Substitutions in an antibody Fv directed at EthD

The target is the ethyl tert-butyl ether degradation protein EthD from Pseudomonadota, or possibly one domain of it.

Target sequence: MTAKGVFIVRAEVPEADRAEFEDWYQNEHLGEAEKMFNATGAWRGWSQVDSAIHMAFYEFASVEAAVAIQESAALQTLIGKFDEAWGDRVSRTREVIAVAG

Starting Fv, with the heavy and light chains each numbered sequentially: VH: DVQLQESGPSLVKPSQTLSLTCSVTGDSITFGFWSWIRKFPGNRLEYMGYVYRGGETSYNPSLKSRISITRDTSKNQYYLDLNSVTTEDTATYYCANFEGNYWGQGTLVTVSA VL: DIVLTQSPATLSVTPGNSVSLSCRASQSVGILLHWYQQKSHESPRLLIKYEDELESGIPSRFRGRGRGTRFRLSINSVETEDFGMYFCQQMFILPLTFGGGTKLEIK

Backbone model:
Amino acid sequence: MTAKGVFIVRAEVPEADRAEFEDWYQNEHLGEAEKMFNATGAWRGWSQVDSAIHMAFYEFASVEAAVAIQESAALQTLIGKFDEAWGDRVSRTREVIAVAG
Amino acid sequence: DVQLQESGPSLVKPSQTLSLTCSVTGDSITFGFWSWIRKFPGNRLEYMGYVYRGGETSYNPSLKSRISITRDTSKNQYYLDLNSVTTEDTATYYCANFEGNYWGQGTLVTVSA
Amino acid sequence: DIVLTQSPATLSVTPGNSVSLSCRASQSVGILLHWYQQKSHESPRLLIKYEDELESGIPSRFRGRGRGTRFRLSINSVETEDFGMYFCQQMFILPLTFGGGTKLEIK
Repeated sequence: MTAKGVFIVRAEVPEADRAEFEDWYQNEHLGEAEKMFNATGAWRGWSQVDSAIHMAFYEFASVEAAVAIQESAALQTLIGKFDEAWGDRVSRTREVIAVAG
Repeated sequence: DVQLQESGPSLVKPSQTLSLTCSVTGDSITFGFWSWIRKFPGNRLEYMGYVYRGGETSYNPSLKSRISITRDTSKNQYYLDLNSVTTEDTATYYCANFEGNYWGQGTLVTVSA
Repeated sequence: DIVLTQSPATLSVTPGNSVSLSCRASQSVGILLHWYQQKSHESPRLLIKYEDELESGIPSRFRGRGRGTRFRLSINSVETEDFGMYFCQQMFILPLTFGGGTKLEIK
């Protein structure tokens, strides 16, 4: 048995872009990414500590599946779509965690 | 209105480096993933790799360290270098965007002594 | 690498009839499969992206279906302009891979 994994995308969104970013993520991107990653679940939220920060979480049955996303063509496709929508206006970092409890 | 066009030599001698240029018009290559693909005699297609912003690349392991894909955003061009070619590298070479909806017209490169 | 196996290798059809082409992946690719047409002396043309999404400018007689490891491209009422090679491509795992192709030819 392997631990469950979560692939995490953290975005820093300028105040002027937050309303459009919220609509785009809610209505298009989260569901598309969940399907393209073949994730077992997906959810997102805005940081209550730094209001510029949006985080998306994609769940996988194993940490190995989540780690594999980092080198996947699915991720490259979604990065391309993100870049088309946002260009350099929104920066991102990515992380994978093994669920410990 | 996005157009890609390959240019470079049509004949390369074995052991030399095959060098091709893809010129892109109608869109900036600053963003996106920009690919090279080749088609061998017999209709076999092989994805060779891409270049992304910041010069980040990913290459087909079958090409190992022989391949280099680079870009010049000021010219809106990206490039393929394939080292130490053999006759088995004879193919039609295409540039294309990653998602495959824009392709160059292709250039046949023959490797022969 | 993900191997895509296309069948049949050659499909002969009389214009006006409908056909279905198969692509099978060696492991699941979810919905991340594209279909291309390539006629003699032309570049590949994207027909279907992401399993069932018709690329702009492609006639509605082309349809894609599938998920996971089994995919089909259907062409209703084949027209003379449809003859040529058809390739599937997976977009899930690097390196991207193509099927060996199906040649659609006039019967």

Every structure and binding outcome here comes from computation, and none from measurement.

Trial 1. The substitution light G30->H falls in CDR-L1, where the glycine makes no lasting contact with the target. Predicted binding improves, and the variant becomes the baseline, the best design so far. The histidine hydrogen bonds to the backbone of target K35 and rests against target N38, where a helix gives way to a loop. The gain probably comes from reaching polar surface that glycine, with no side chain, leaves unused.

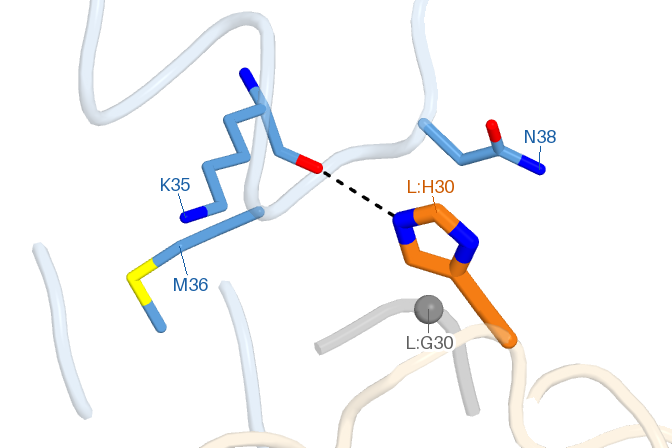
Light G30->H beside target K35, M36 and N38, with the old side chain in gray, the new one in orange and target residues in blue. Throughout, dashed lines are the polar contacts of just the one model drawn; only those that persist from model to model count as bonds in the text.

Trial 2. Heavy R53, in CDR-H2, forms salt bridges with target D83 and D88, hydrogen bonds to the backbone of target G87, and lies near the like charge of target R92. With heavy R53->K, the complex is predicted to be about as stable as before, so the baseline stands. Lysine keeps both salt bridges and remains near R92, but gives up the backbone bond. Positive charge facing the two aspartates seems to matter more than which group supplies it.

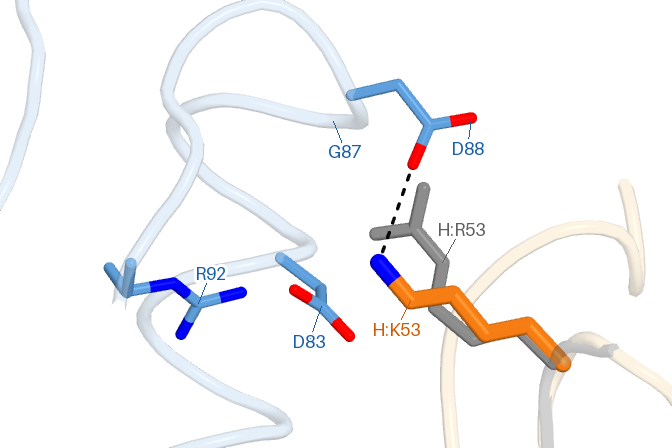
Heavy R53->K with target D83, G87, D88 and R92.

Trial 3. Heavy F31, in CDR-H1, lies against target D83, G87 and D88. Engineered into the baseline, heavy F31->Y leaves modelled binding much as it was and is not kept. Tyrosine retains the packing and adds hydrogen bonds to target D88, including its backbone. These may only repay the cost of displacing water from the polar groups.

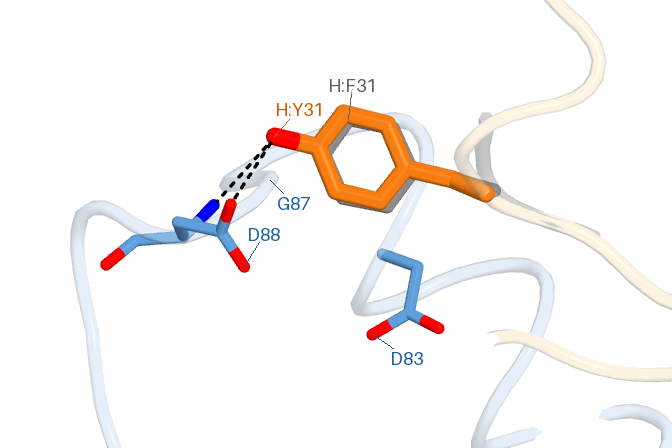
Heavy F31->Y with target D83, G87 and D88.

Trial 4. Light M91, in CDR-L3, only grazes target A73, A74 and T77. The variant light M91->G shows a loss in predicted affinity and is set aside. Glycine still brushes the two alanines but not T77, and heavy E99 also loses its packing against that threonine. The methionine may support the surrounding loops, which a cavity and a more flexible backbone would unsettle.

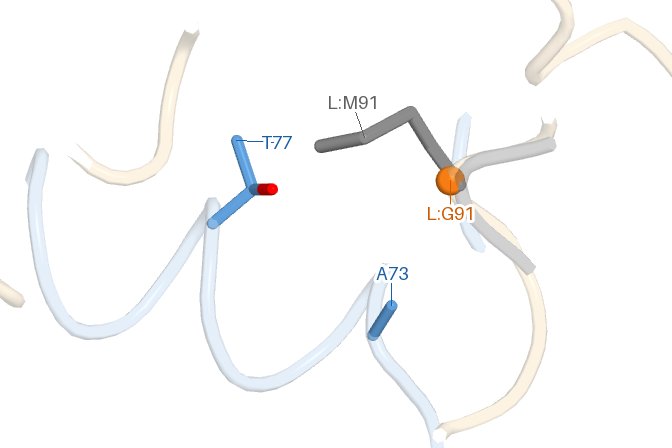
Light M91->G with target A73 and T77.

Trial 5. Heavy F98, in CDR-H3, presses on the helical target residues A73 and Q76. After heavy F98->A, computed binding deteriorates, and the baseline is retained. Alanine holds no persistent contact with the target, and heavy E99 again parts from target T77. A methyl group is probably too small to cover the helix face as the ring does.

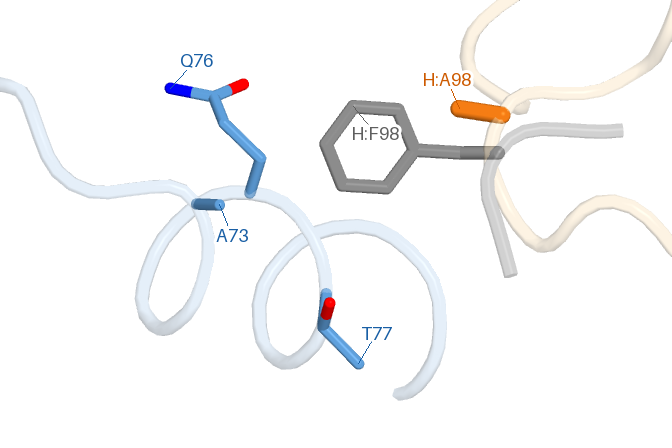
Heavy F98->A with target A73, Q76 and T77.

Trial 6. The same phenylalanine, lying on target A73 and Q76, now undergoes heavy F98->P. The complex is expected to be far less stable, and the substitution is dropped. No reliable binding arrangement emerges, so the new contacts cannot be read. Like alanine, proline lacks the aromatic ring, and its restricted backbone may also distort CDR-H3.

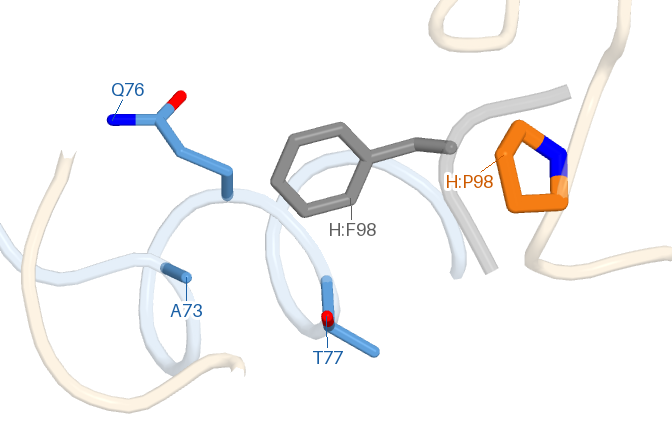
Heavy F98->P, overlaid on the baseline's pose, with target A73, Q76 and T77.

Trial 7. The substitution heavy F31->R replaces the ring that rests on target D83, G87 and D88. It loosens predicted binding and is not adopted. Despite the nearby aspartates, arginine settles into no regular contact, and the packing of heavy E99 on target T77 disappears. This position apparently benefits from a flat ring more than from a complementary charge, perhaps because heavy R53 already pairs with both acids.

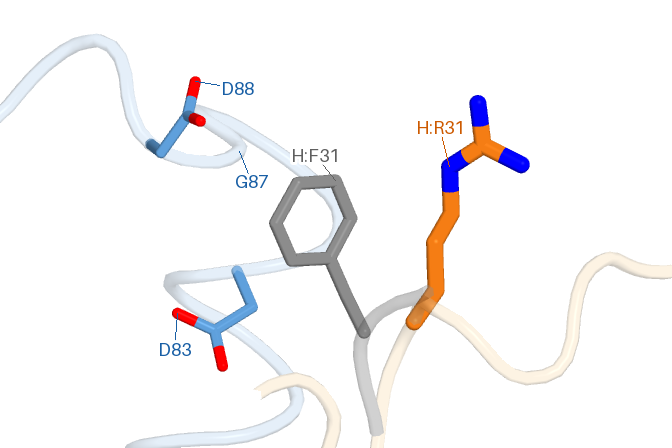
Heavy F31->R with target D83, G87 and D88.

Trial 8. In heavy F31->K, lysine takes the place of that ring over target D83, G87 and D88. Computed affinity falls, so phenylalanine stays. Lysine finds no stable partner, and heavy E99 loses both its packing on target T77 and its salt bridge to target K81. Taken together, the variants at heavy 31 suggest that aromatic packing helps seat the heavy chain in a way that flexible, charged side chains do not.

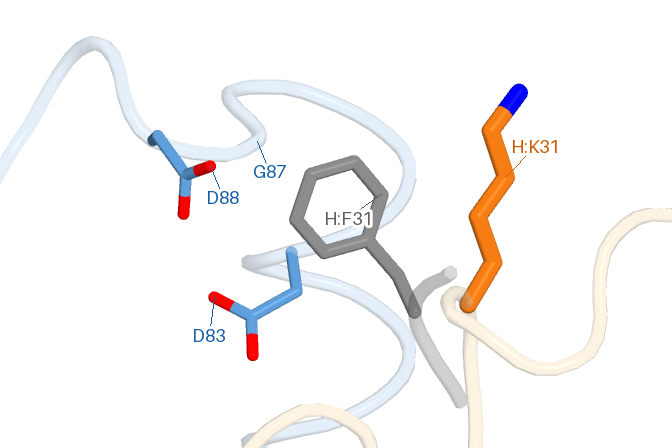
Heavy F31->K with target D83, G87 and D88.

Trial 9. Heavy F33, in CDR-H1, packs against target Q76, I79 and G80 along a helix. Predicted binding improves after heavy F33->H, and this variant becomes the baseline. Histidine gives up I79 and G80, but stays against Q76 and now hydrogen bonds to it. A smaller, polar ring probably suits the glutamine amide better than a nonpolar one, enough to outweigh the lost packing.

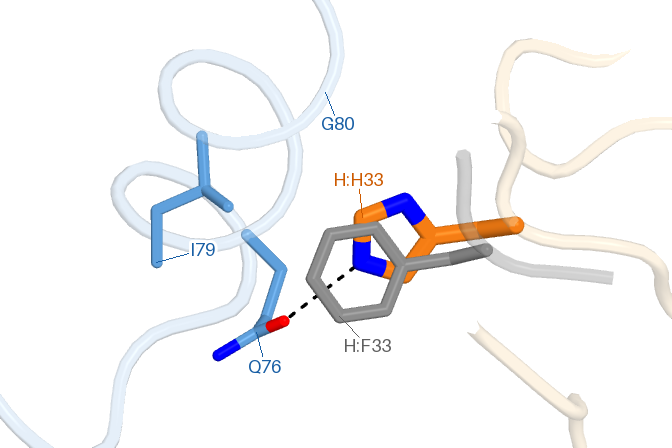
Heavy F33->H with target Q76, I79 and G80.

Trial 10. Light Y50, in CDR-L2, leans on target M36 in the current baseline. With light Y50->M, the modelled complex is about as stable as before, and tyrosine is retained. Methionine keeps the M36 contact and also reaches target K35. Nonpolar packing seems to be what this site needs, and either side chain can provide it.

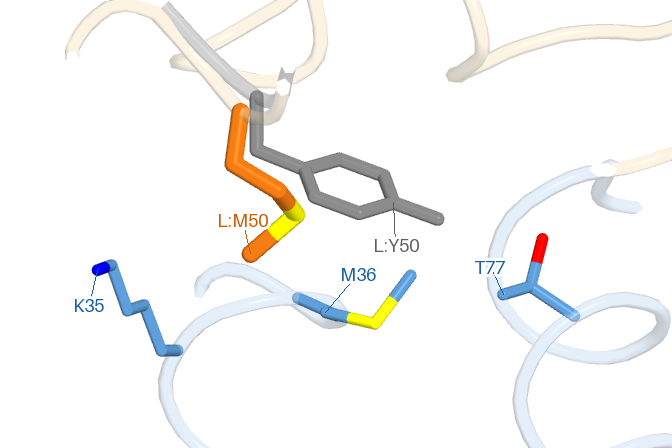
Light Y50->M with target K35, M36 and T77.

Trial 11. Heavy E99, in CDR-H3, packs on target T77 and forms a salt bridge with target K81. Introducing heavy E99->Q roughly preserves predicted binding, leaving the baseline unchanged. Glutamine trades those contacts for a hydrogen bond to T77. One polar interaction may compensate for the other, so the salt bridge appears replaceable. Its disappearance in trial 8 may therefore be a symptom of a shifted interface more than the cause of that result.

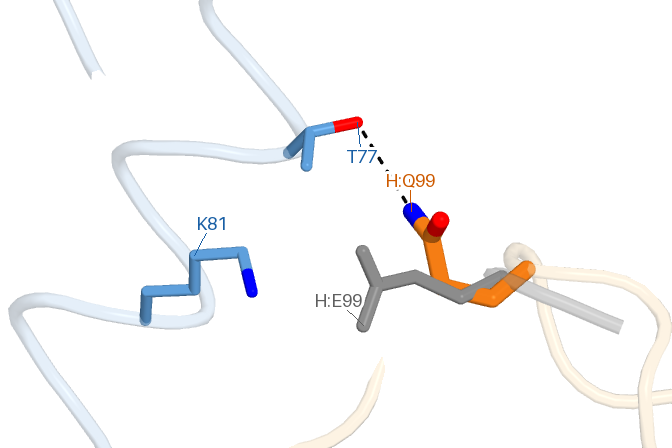
Heavy E99->Q with target T77 and K81.

Trial 12. Light I93, in CDR-L3, makes only glancing contact with target A73. The variant light I93->F shows a gain in predicted affinity and is carried forward as the baseline. Phenylalanine touches A73 just as lightly, so the contacts do not explain the gain. The ring might steady the loop that holds light F92 and L94 against the target, but this is conjecture.

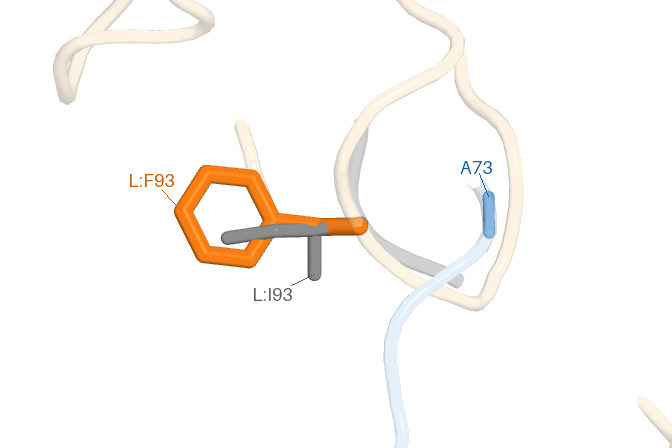
Light I93->F with target A73.

Trial 13. Light L32, in CDR-L1, packs against both target M36 and target A74. After light L32->Y, computed binding deteriorates sharply, and leucine stays. Tyrosine still touches M36 and hydrogen bonds to its backbone, but leaves A74. Elsewhere, light H30 loses its bond to the target K35 backbone, and heavy E99 loses its salt bridge to target K81. The longer, rigid side chain probably does not fit this nonpolar site and pushes the partners out of register.

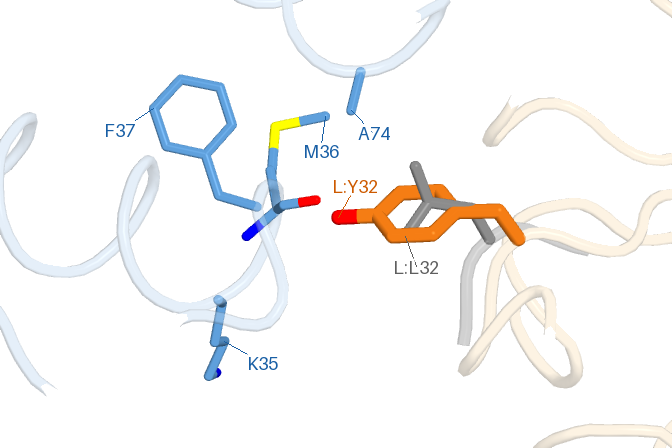
Light L32->Y with target K35, M36, F37 and A74.

Trial 14. Light E53, in CDR-L2, forms a salt bridge with target K35. With the charge reversal light E53->K, the complex is predicted to be about as stable as before, and the baseline stands. The salt bridge gives way to two neighboring positive charges. That this costs so little suggests a peripheral pairing, where water screens the charges and flexible side chains can adjust.

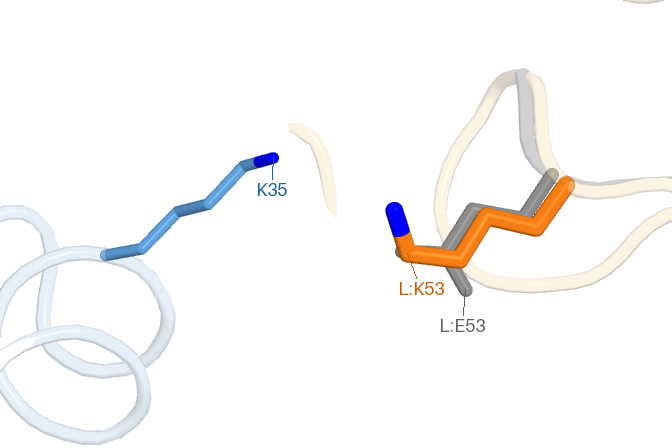
Light E53->K with target K35.

Trial 15. Heavy Y50, in CDR-H2, both packs against and hydrogen bonds to target Q76. Placed in the baseline, heavy Y50->V greatly loosens predicted binding and is rejected. The variant yields no trustworthy model of the complex from which to read contacts. Valine is short and has no hydroxyl, so it probably loses both interactions, although this trial cannot say which matters more.

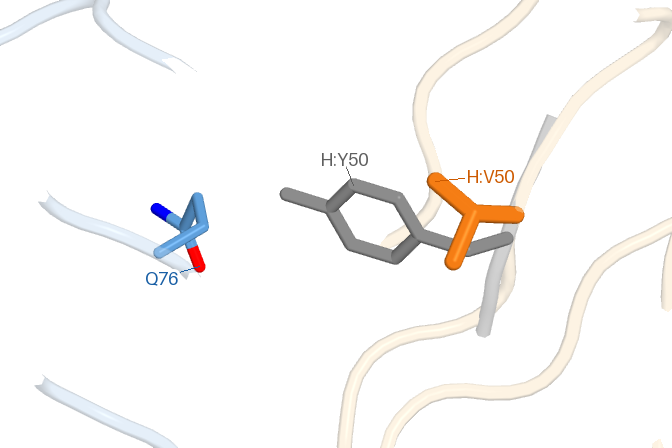
Heavy Y50->V with target Q76.

The best design carries light G30->H, heavy F33->H and light I93->F. It is predicted to bind far better than the starting Fv, and its interface is modelled with confidence.

Final sequence: VH: DVQLQESGPSLVKPSQTLSLTCSVTGDSITFGHWSWIRKFPGNRLEYMGYVYRGGETSYNPSLKSRISITRDTSKNQYYLDLNSVTTEDTATYYCANFEGNYWGQGTLVTVSA VL: DIVLTQSPATLSVTPGNSVSLSCRASQSVHILLHWYQQKSHESPRLLIKYEDELESGIPSRFRGRGRGTRFRLSINSVETEDFGMYFCQQMFFLPLTFGGGTKLEIK

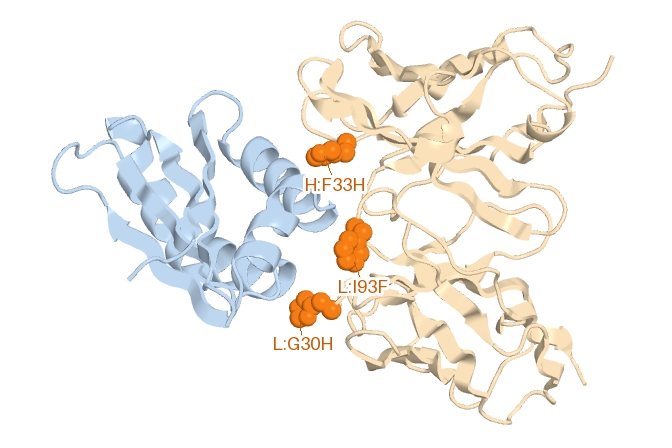
The whole final complex, with the target in pale blue, the binder in pale orange and the side chains that differ from the start as orange spheres.

The predictions favor a binder that surrounds target Q76 with rings: phenylalanine at heavy 98 for packing, and tyrosine at heavy 50 and histidine at heavy 33 for both packing and hydrogen bonds. Around target D83, G87 and D88, they favor phenylalanine or tyrosine at heavy 31 and accept arginine or lysine at heavy 53. Heavy Y52 also contacts target I79 and D83, but is untested.

On the light chain, the predictions favor histidine at 30 to reach target N38 and the K35 backbone, and leucine at 32 against target M36 and A74. Methionine at light 91 and phenylalanine at light 93 are preferred despite little direct contact, while the untested light F92 and L94 cover target S72 to A74. Light 50 accepts tyrosine or methionine, and the salt bridges from heavy 99 and light 53 each appear dispensable. The changes to avoid, by these predictions, are small side chains at heavy 50, heavy 98 or light 91, proline at heavy 98, positive charge in place of the ring at heavy 31, and a bulky tyrosine at light 32.